Engineer: How does the starting minibinder sit on its target, the conjugal transfer protein TraM from Enterobacteriaceae?

Target: MEREYFATDNGRLVRLAPTNQPAWSQNDAMAFGSQALATAFNLDFVHYRSQISSLSPRFSDEGFAGYVNALQASNILETIKKEKMNLTATTGAGVLVRQGQMSDGVWFWTFQYPVRMRLVGQTTSKPEQSFVFEITIQRVDPRLKPSGMEIRQMISRNAGPNS

Starting binder: SEDDTGPNSPIGKMIRHLNNAAEPARRILAELSKGEPSDEGVPDEERIRQLKEQSKKRKESLLKMI

Predicted complex (target, then binder):
């Protein structure tokens, strides 16, 4: 039995949309990625646990695992905690680089965003580094996530100074 | 200094780990969908609840690491 589910979108009731179609505008998906980046790399030494936890609804399970594992494996959270530093970032305008259906039929968008990051301490700050982040966003059933989308993958196409 | 901006800086290490974790998925994404139809069917409410609970448990386990 099919159930009708509704969400508000700019004051309109919206019926559930199949995940094999974009359903949301490209600009909505681009803003979704930008908003996630604004939180993901702006972590203060007091609240970083809750800040990271708040991001979990924006990511697929795999995407969130990649993000959390990178934070843990790099020891950046230990640096933030022990040296009382804040990770800060500014994100520029995104551009669409790909869209279509995944092999399972789910619609996706891939955007690139310029991002500048630095660690800011109490008396010292680390130099700023610039990256180009590539964010793949895929559709999800709005009953699972009201936004109708989630980040499947977040990587840097430009890894900064040679790795 | 190189410790502050190089690949061994805290930010550089984080970026390297992000990219390494995504390497298998990156290859899958580069292989565009062949257009094979998937079942567009609407999962019933019980399946939706199961998927939410499974995701919640996986993400809670990850959050214990930090």
């Amino acid at each position: 039995m099919e159930r009708e589910y509704f969400a508000t979108d700019n004051g309109r009731l919206v019926r559930l949309a199949p995940t094999n179609q974009p359903a949301w505008s490209q600009n909505d998906a681009m803003a979704f990625g930008s908003q996630a980046l604004a939180t993901a790399f702006n972590l203060d030494f007091v609240h970083y646990r809750s800040q990271i936890s708040s991001l979990s609804p924006r990511f697929s399970d795999e995407g969130f695992a990649g993000y959390v594992n990178a934070l843990q494996a790099s020891n950046i959270l230990e640096t933030i905690k022990k040296e009382k530093m804040n990770l800060t970032a500014t994100t520029g305008a995104g551009v669409l680089v790909r869209q279509g259906q995944m092999s399972d039929g789910v619609w996706f968008w891939t955007f690139q965003y310029p991002v500048r990051m630095r660690l800011v301490g109490q008396t010292t700050s680390k130099p700023e580094q610039s990256f180009v982040f590539e964010i793949t966003i895929q559709r999800v059933d709005p009953r699972l996530k009201p936004s109708g989308m989630e980040i499947r993958q977040m990587i840097s196409r430009n890894a900064g100074p040679n790795s | 200094s190189e410790d502050d901006t190089g690949p061994n800086s805290p930010i550089g290490k984080m970026i390297r780990h992000l990219n390494n974790a995504a390497e298998p998925a990156r290859r899958i994404l580069a292989e565009l969908s062949k257009g094979e139809p998937s079942d567009e069917g609407v999962p019933d409410e019980e399946r939706i609840r199961q998927l939410k609970e499974q995701s919640k448990k996986r993400k809670e386990s990850l959050l214990k690491m930090i």

Analyst: All structures and binding outcomes here are predicted from modeled complexes, not measured. The binder's first helix sets Ile11, Met14, Ile15 and Leu18 against a hydrophobic target surface that includes Phe41, Met117, Phe131 and Met154. Its second helix lies along target Asp61, Phe64 and Leu144.

Engineer: With that as the reference, what do binder substitutions Ile11Arg, Leu18Gln and Ser38Ala do?

Analyst: They are predicted to impair binding greatly, and no reliable pose emerges. Two hydrophobic contact residues become charged or polar, a likelier cause than the peripheral loop change at 38, though none is isolated.

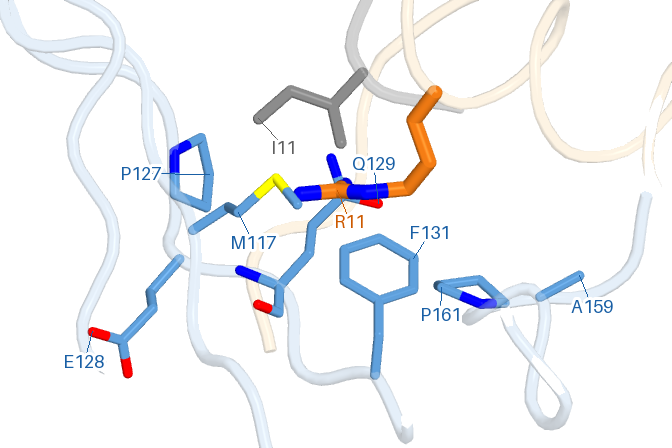
Ile11Arg, overlaid on the earlier pose near target Met117, Gln129 and Phe131, with the old side chain gray, the new orange and target residues blue. Here and below, any dashes link polar atoms that lie close in one sampled model; the text follows the consensus of the predictions, so the two can differ.

Engineer: And Leu29Lys?

Analyst: Predicted binding is essentially unchanged. This first-helix leucine rests on target Met102, while lysine only grazes target Asp104, so the original contact seems dispensable.

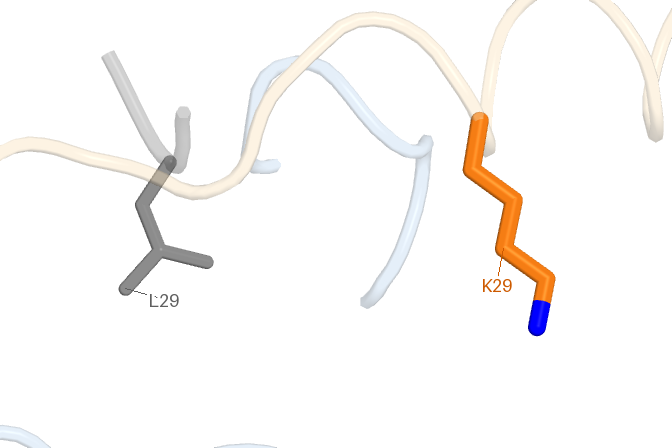
Leu29Lys, with the old binder overlaid on the new pose and no target residue close enough to draw.

Engineer: What about Ile11Val?

Analyst: Predicted binding is much stronger, and this becomes the reference. One carbon shorter, valine keeps target Leu119, Gln129 and Phe131 but gives up Leu87, Met117 and Arg118. Further along, binder Ala22 leaves target Gln153, while binder Ala25 and Ile28 reach target Ala65 and Asn69. In this sequence, the smaller side chain may let the whole helix settle better.

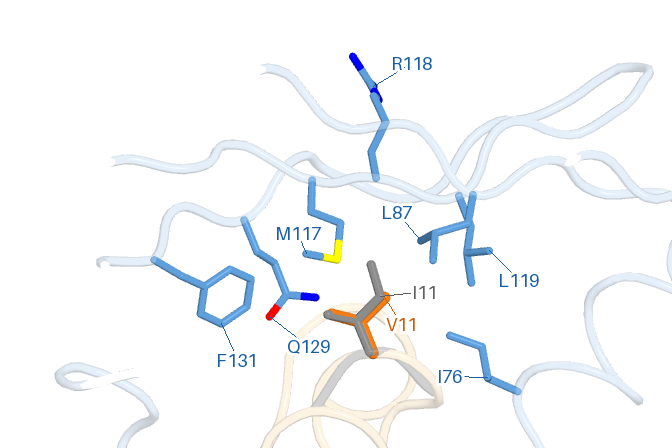
Ile11Val among target Leu87, Met117, Leu119 and Phe131.

Engineer: How does Ile28Leu fare?

Analyst: It is inferior by the score. Isoleucine touches target Asn69, whereas leucine finds no lasting partner, suggesting that the position of the side chain's branch matters.

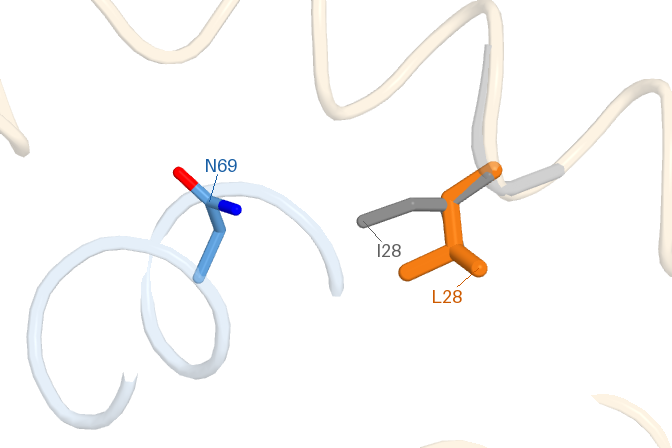
Ile28Leu beside target Asn69.

Engineer: Asp3Ala?

Analyst: It scores about level with the reference. Neither residue at this loop position steadily touches the target.

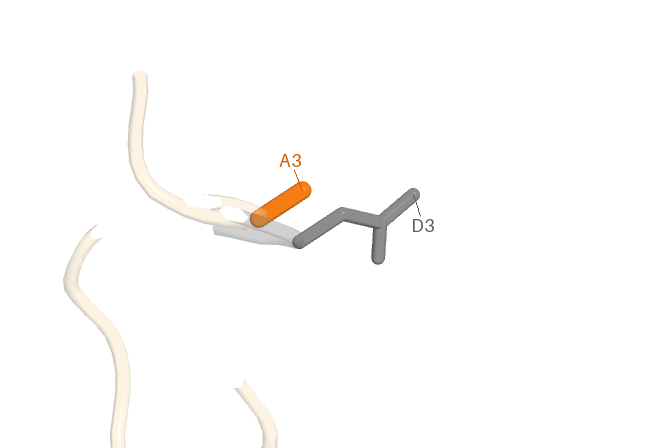
Asp3Ala, with no target residue nearby.

Engineer: Take Thr5Asp, Val11Ile and Lys64Glu together.

Analyst: Predicted binding is much weaker. Loop position 5 keeps target Pro127 and Gln129, and second-helix position 64 stays off the interface. Isoleucine again reaches target Leu87 and Met117, and binder Ala22 returns to target Gln153. This resembles the starting arrangement, although the added negative charge could also contribute.

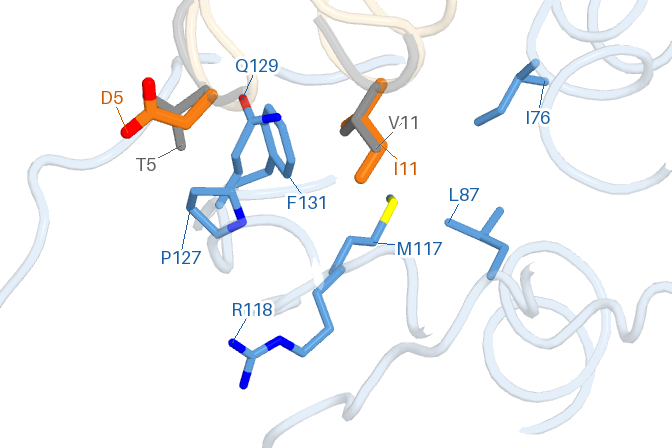
Val11Ile and Thr5Asp near target Leu87, Met117, Pro127 and Gln129.

Engineer: And Val11Ile with Ile15Met and Gln54Arg?

Analyst: There is little predicted change. Isoleucine regains its wider contacts, Met15 trades target Ser156 for Met117, and second-helix position 54 remains unengaged. Ile11 is therefore tolerated in some settings, perhaps here because a flexible methionine one turn away accommodates it.

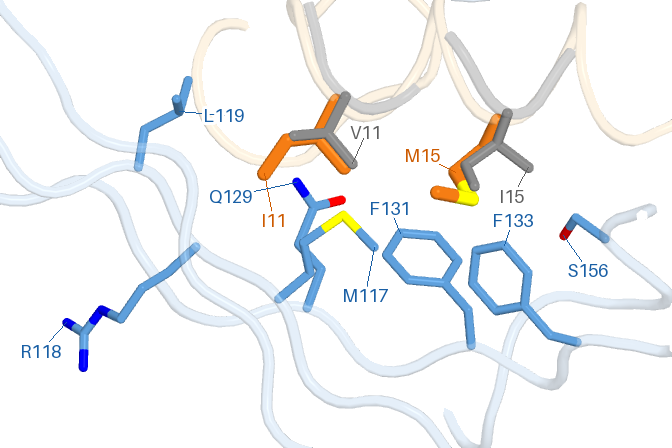
Val11Ile and Ile15Met near target Met117, Phe131 and Phe133.

Engineer: What does Ile15Met do alone?

Analyst: Predicted binding stays about the same. Methionine makes the same trade and, like isoleucine, lies against target Phe131 and Phe133. Either hydrophobic side chain appears to suit these rings.

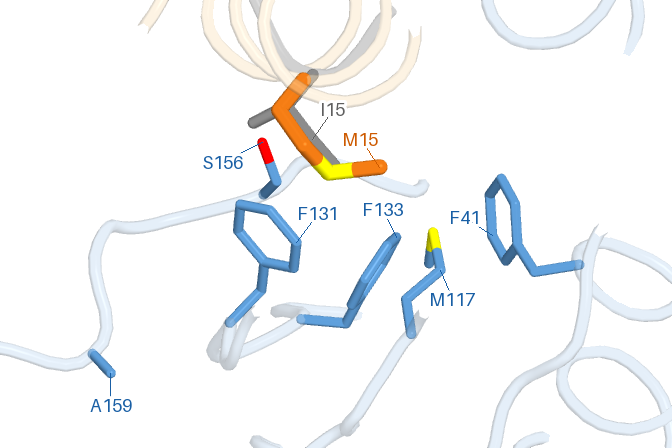
Ile15Met with target Met117, Phe131, Phe133 and Ser156.

Engineer: How about Arg16Glu, Ala22Leu and Leu62Glu?

Analyst: That variant is far inferior by the score and cannot be placed with confidence. In the reference, binder Arg16 has no stable partner, Ala22 just brushes target Glu62, and Leu62 covers target Phe64 and Ala65. A carboxylate on that nonpolar patch, near target Asp61, is plausibly costly, but the other substitutions may share the blame.

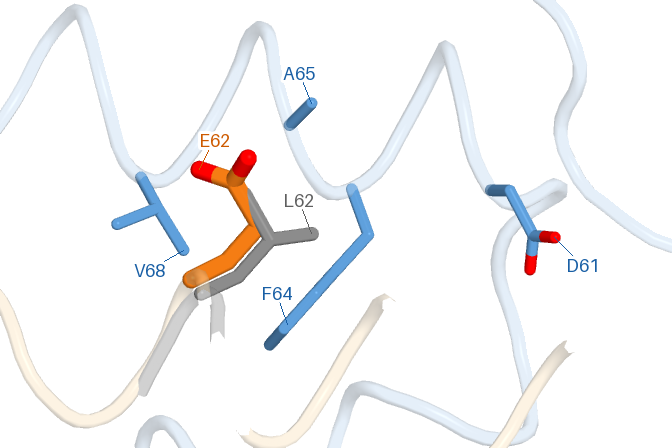
Leu62Glu near target Asp61, Phe64 and Ala65.

Engineer: Lys52Trp?

Analyst: The prediction hardly moves. This second-helix position loses a salt bridge to target Asp9 but keeps target Leu144, which binder Leu51 no longer touches. The large ring brings no evident benefit.

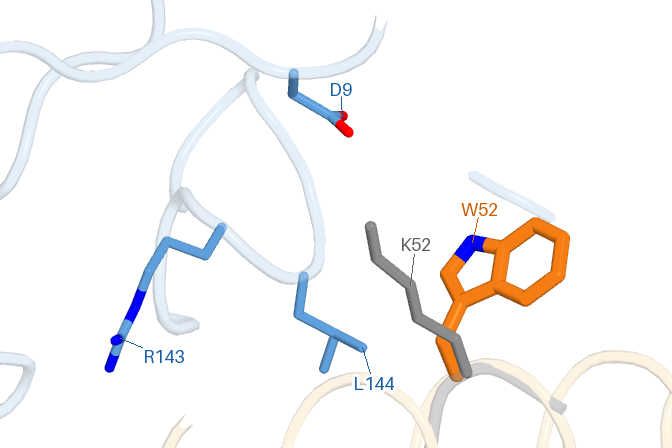
Lys52Trp near target Asp9, Arg143 and Leu144.

Engineer: And Thr5Val?

Analyst: It is comparable by the score. The similarly shaped valine retains target Pro127 and Gln129, so threonine's hydroxyl seems unnecessary. Binder Gly6 adds a backbone hydrogen bond to that glutamine without apparent gain.

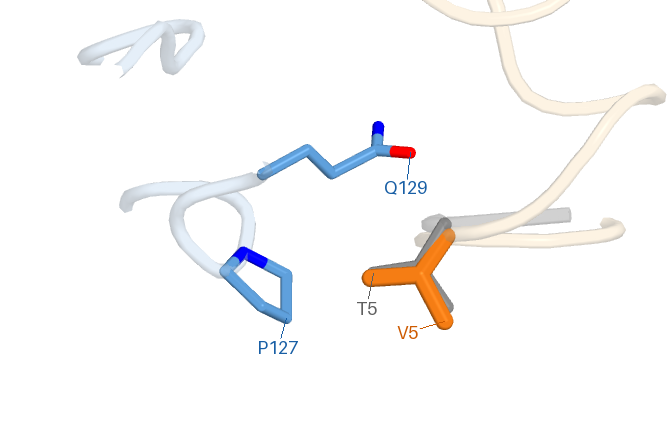
Thr5Val beside target Pro127 and Gln129.

Engineer: What happens with Val11Asp, Leu18Tyr and Ala25Lys?

Analyst: Together they are predicted to impair binding severely, leaving the pose uncertain. The original residues all meet nonpolar target side chains: Val11 at Leu119 and Phe131, Leu18 at Ala70, Phe133 and Met154, and Ala25 at Ala65. Buried charge, excess bulk or both could be responsible.

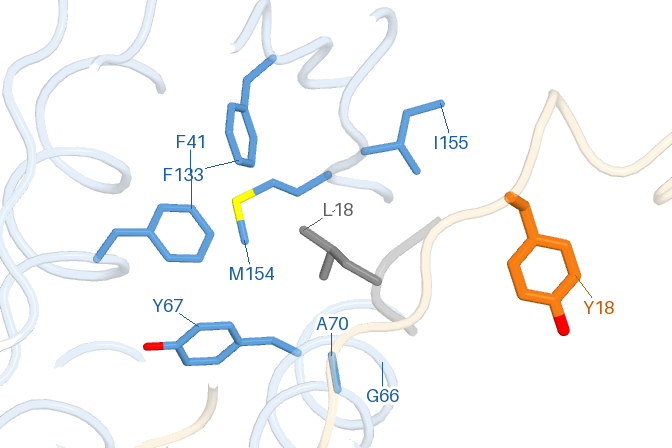
Leu18Tyr, overlaid on the earlier pose near target Ala70, Phe133 and Met154.

Engineer: Met14Phe?

Analyst: Predicted binding is far weaker. The ring keeps target Phe41, Leu71 and Ile76 but exchanges Leu87 and Met117 for Tyr67 and Ala70. Binder Ala25, Ile28 and Leu29 also lose contacts, suggesting that a rigid ring displaces the helix where methionine can bend to fit.

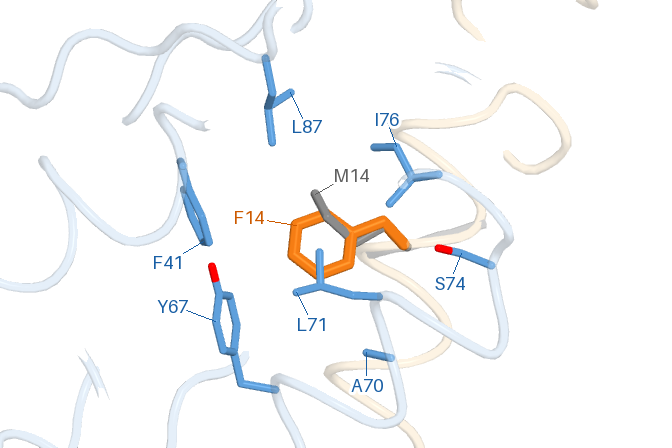
Met14Phe among target Phe41, Tyr67, Leu71 and Ile76.

Engineer: And Met14Phe alongside Thr5Asp and Pro10Val?

Analyst: This too is greatly inferior by the score. Asp5 lets go of target Pro127 and Gln129, while Val10, early in the first helix, keeps target Leu119 and adds Ile76. The Phe14 contacts and the losses further along recur, making it the main suspect.

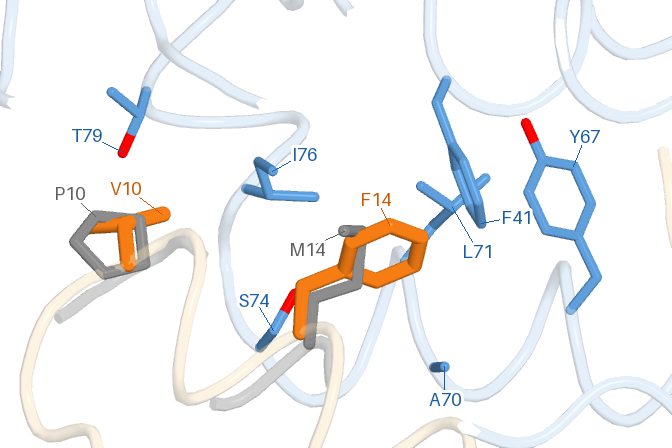
Met14Phe and Pro10Val near target Phe41, Tyr67 and Ile76.

Engineer: What about His17Trp?

Analyst: It is predicted to impair binding sharply. Both side chains touch target Ala70, Ala73 and Ser74, so the local contacts do not explain it. However, binder Ala25 loses target Ala65 and binder Ala22 returns to target Gln153, hinting that the larger ring shifts the helix.

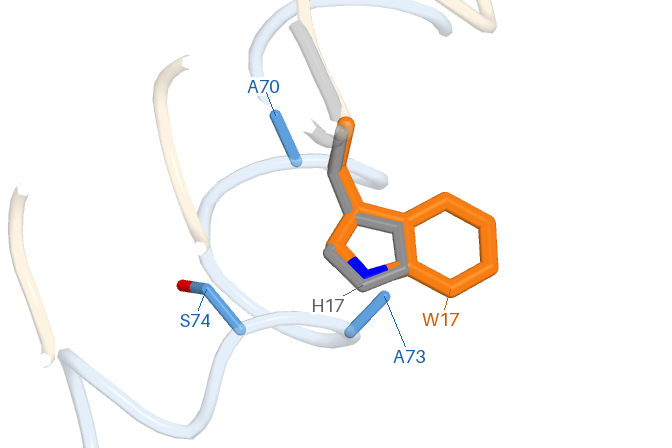
His17Trp against target Ala70, Ala73 and Ser74.

Engineer: How do Asp3Ala, Asp39Val and Val42Leu fare?

Analyst: They are predicted to improve binding, and all three join Val11 in the new reference. These loop positions have no persistent target contact before or after, so the contacts leave the gain unexplained. Asp3Ala alone is neutral, which points to the other two or to the combination.

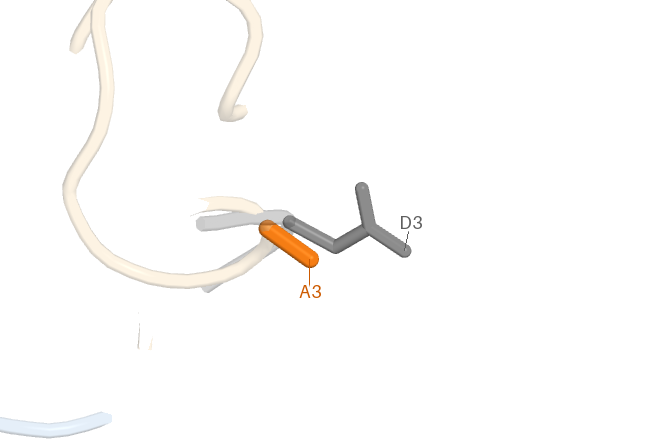
Asp3Ala, with no target residue close enough to show.

Engineer: Asn19Gly?

Analyst: Predicted binding is similar. This first-helix asparagine hydrogen-bonds to the backbone of target Ser156. With glycine, the binder backbone at 15, 18 and 19 bonds to that serine, possibly offsetting losses such as the salt bridge from binder Arg26 to target Glu62.

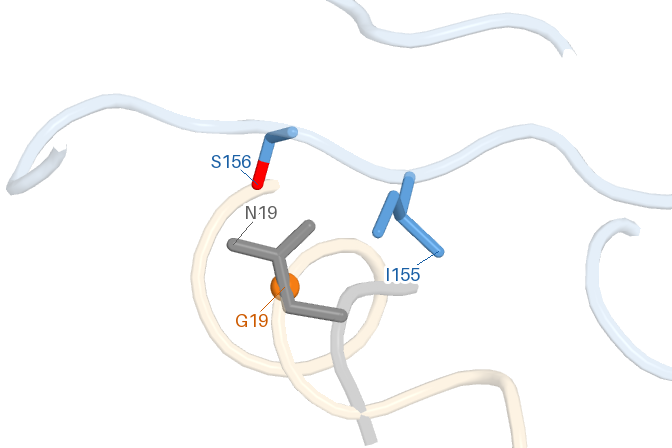
Asn19Gly beside target Ile155 and Ser156.

Engineer: And Lys52Leu?

Analyst: It makes no clear difference by the score. Leucine gives up a hydrogen bond to the backbone of target Arg143 but keeps target Leu144. As with tryptophan, nonpolar contact seems sufficient.

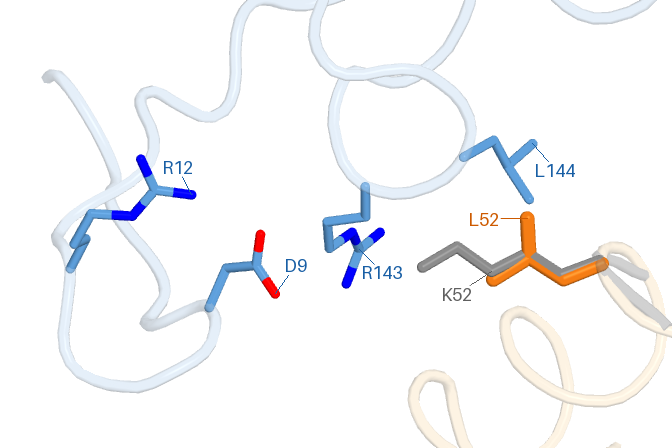
Lys52Leu near target Arg143 and Leu144.

Engineer: Which design is best overall?

Analyst: The one carrying Asp3Ala, Ile11Val, Asp39Val and Val42Leu. Its predicted binding is much stronger than the starting design's, and its interface is modeled with confidence.

Final binder: SEADTGPNSPVGKMIRHLNNAAEPARRILAELSKGEPSVEGLPDEERIRQLKEQSKKRKESLLKMI

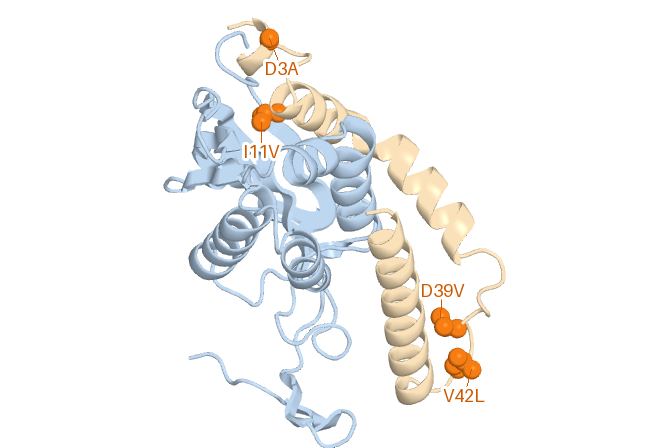
The final complex, with the target pale blue, the binder pale orange and side chains that differ from the start as orange spheres.

Engineer: So what does TraM want from a binder?

Analyst: The predictions favor a first helix with a closely fitted hydrophobic face: valine at 11, flexible methionine at 14, isoleucine or methionine at 15, and isoleucine at 28. Leu18 belongs to that face too, though it is only changed in combination. On the second helix, the best design keeps Leu62 and Leu63 against target Phe64, Arg58 and Lys59 paired with target Asp61, and Ile48 and Leu51 on target Leu144. Binder positions 19 and 52 tolerate quite different side chains.

The predictions disfavor phenylalanine at 14, tryptophan at 17 and, less certainly, charge at 11 or 62 and polar side chains at 18. A residue that lets the whole helix lie well appears to be worth more than one that simply touches more of the target.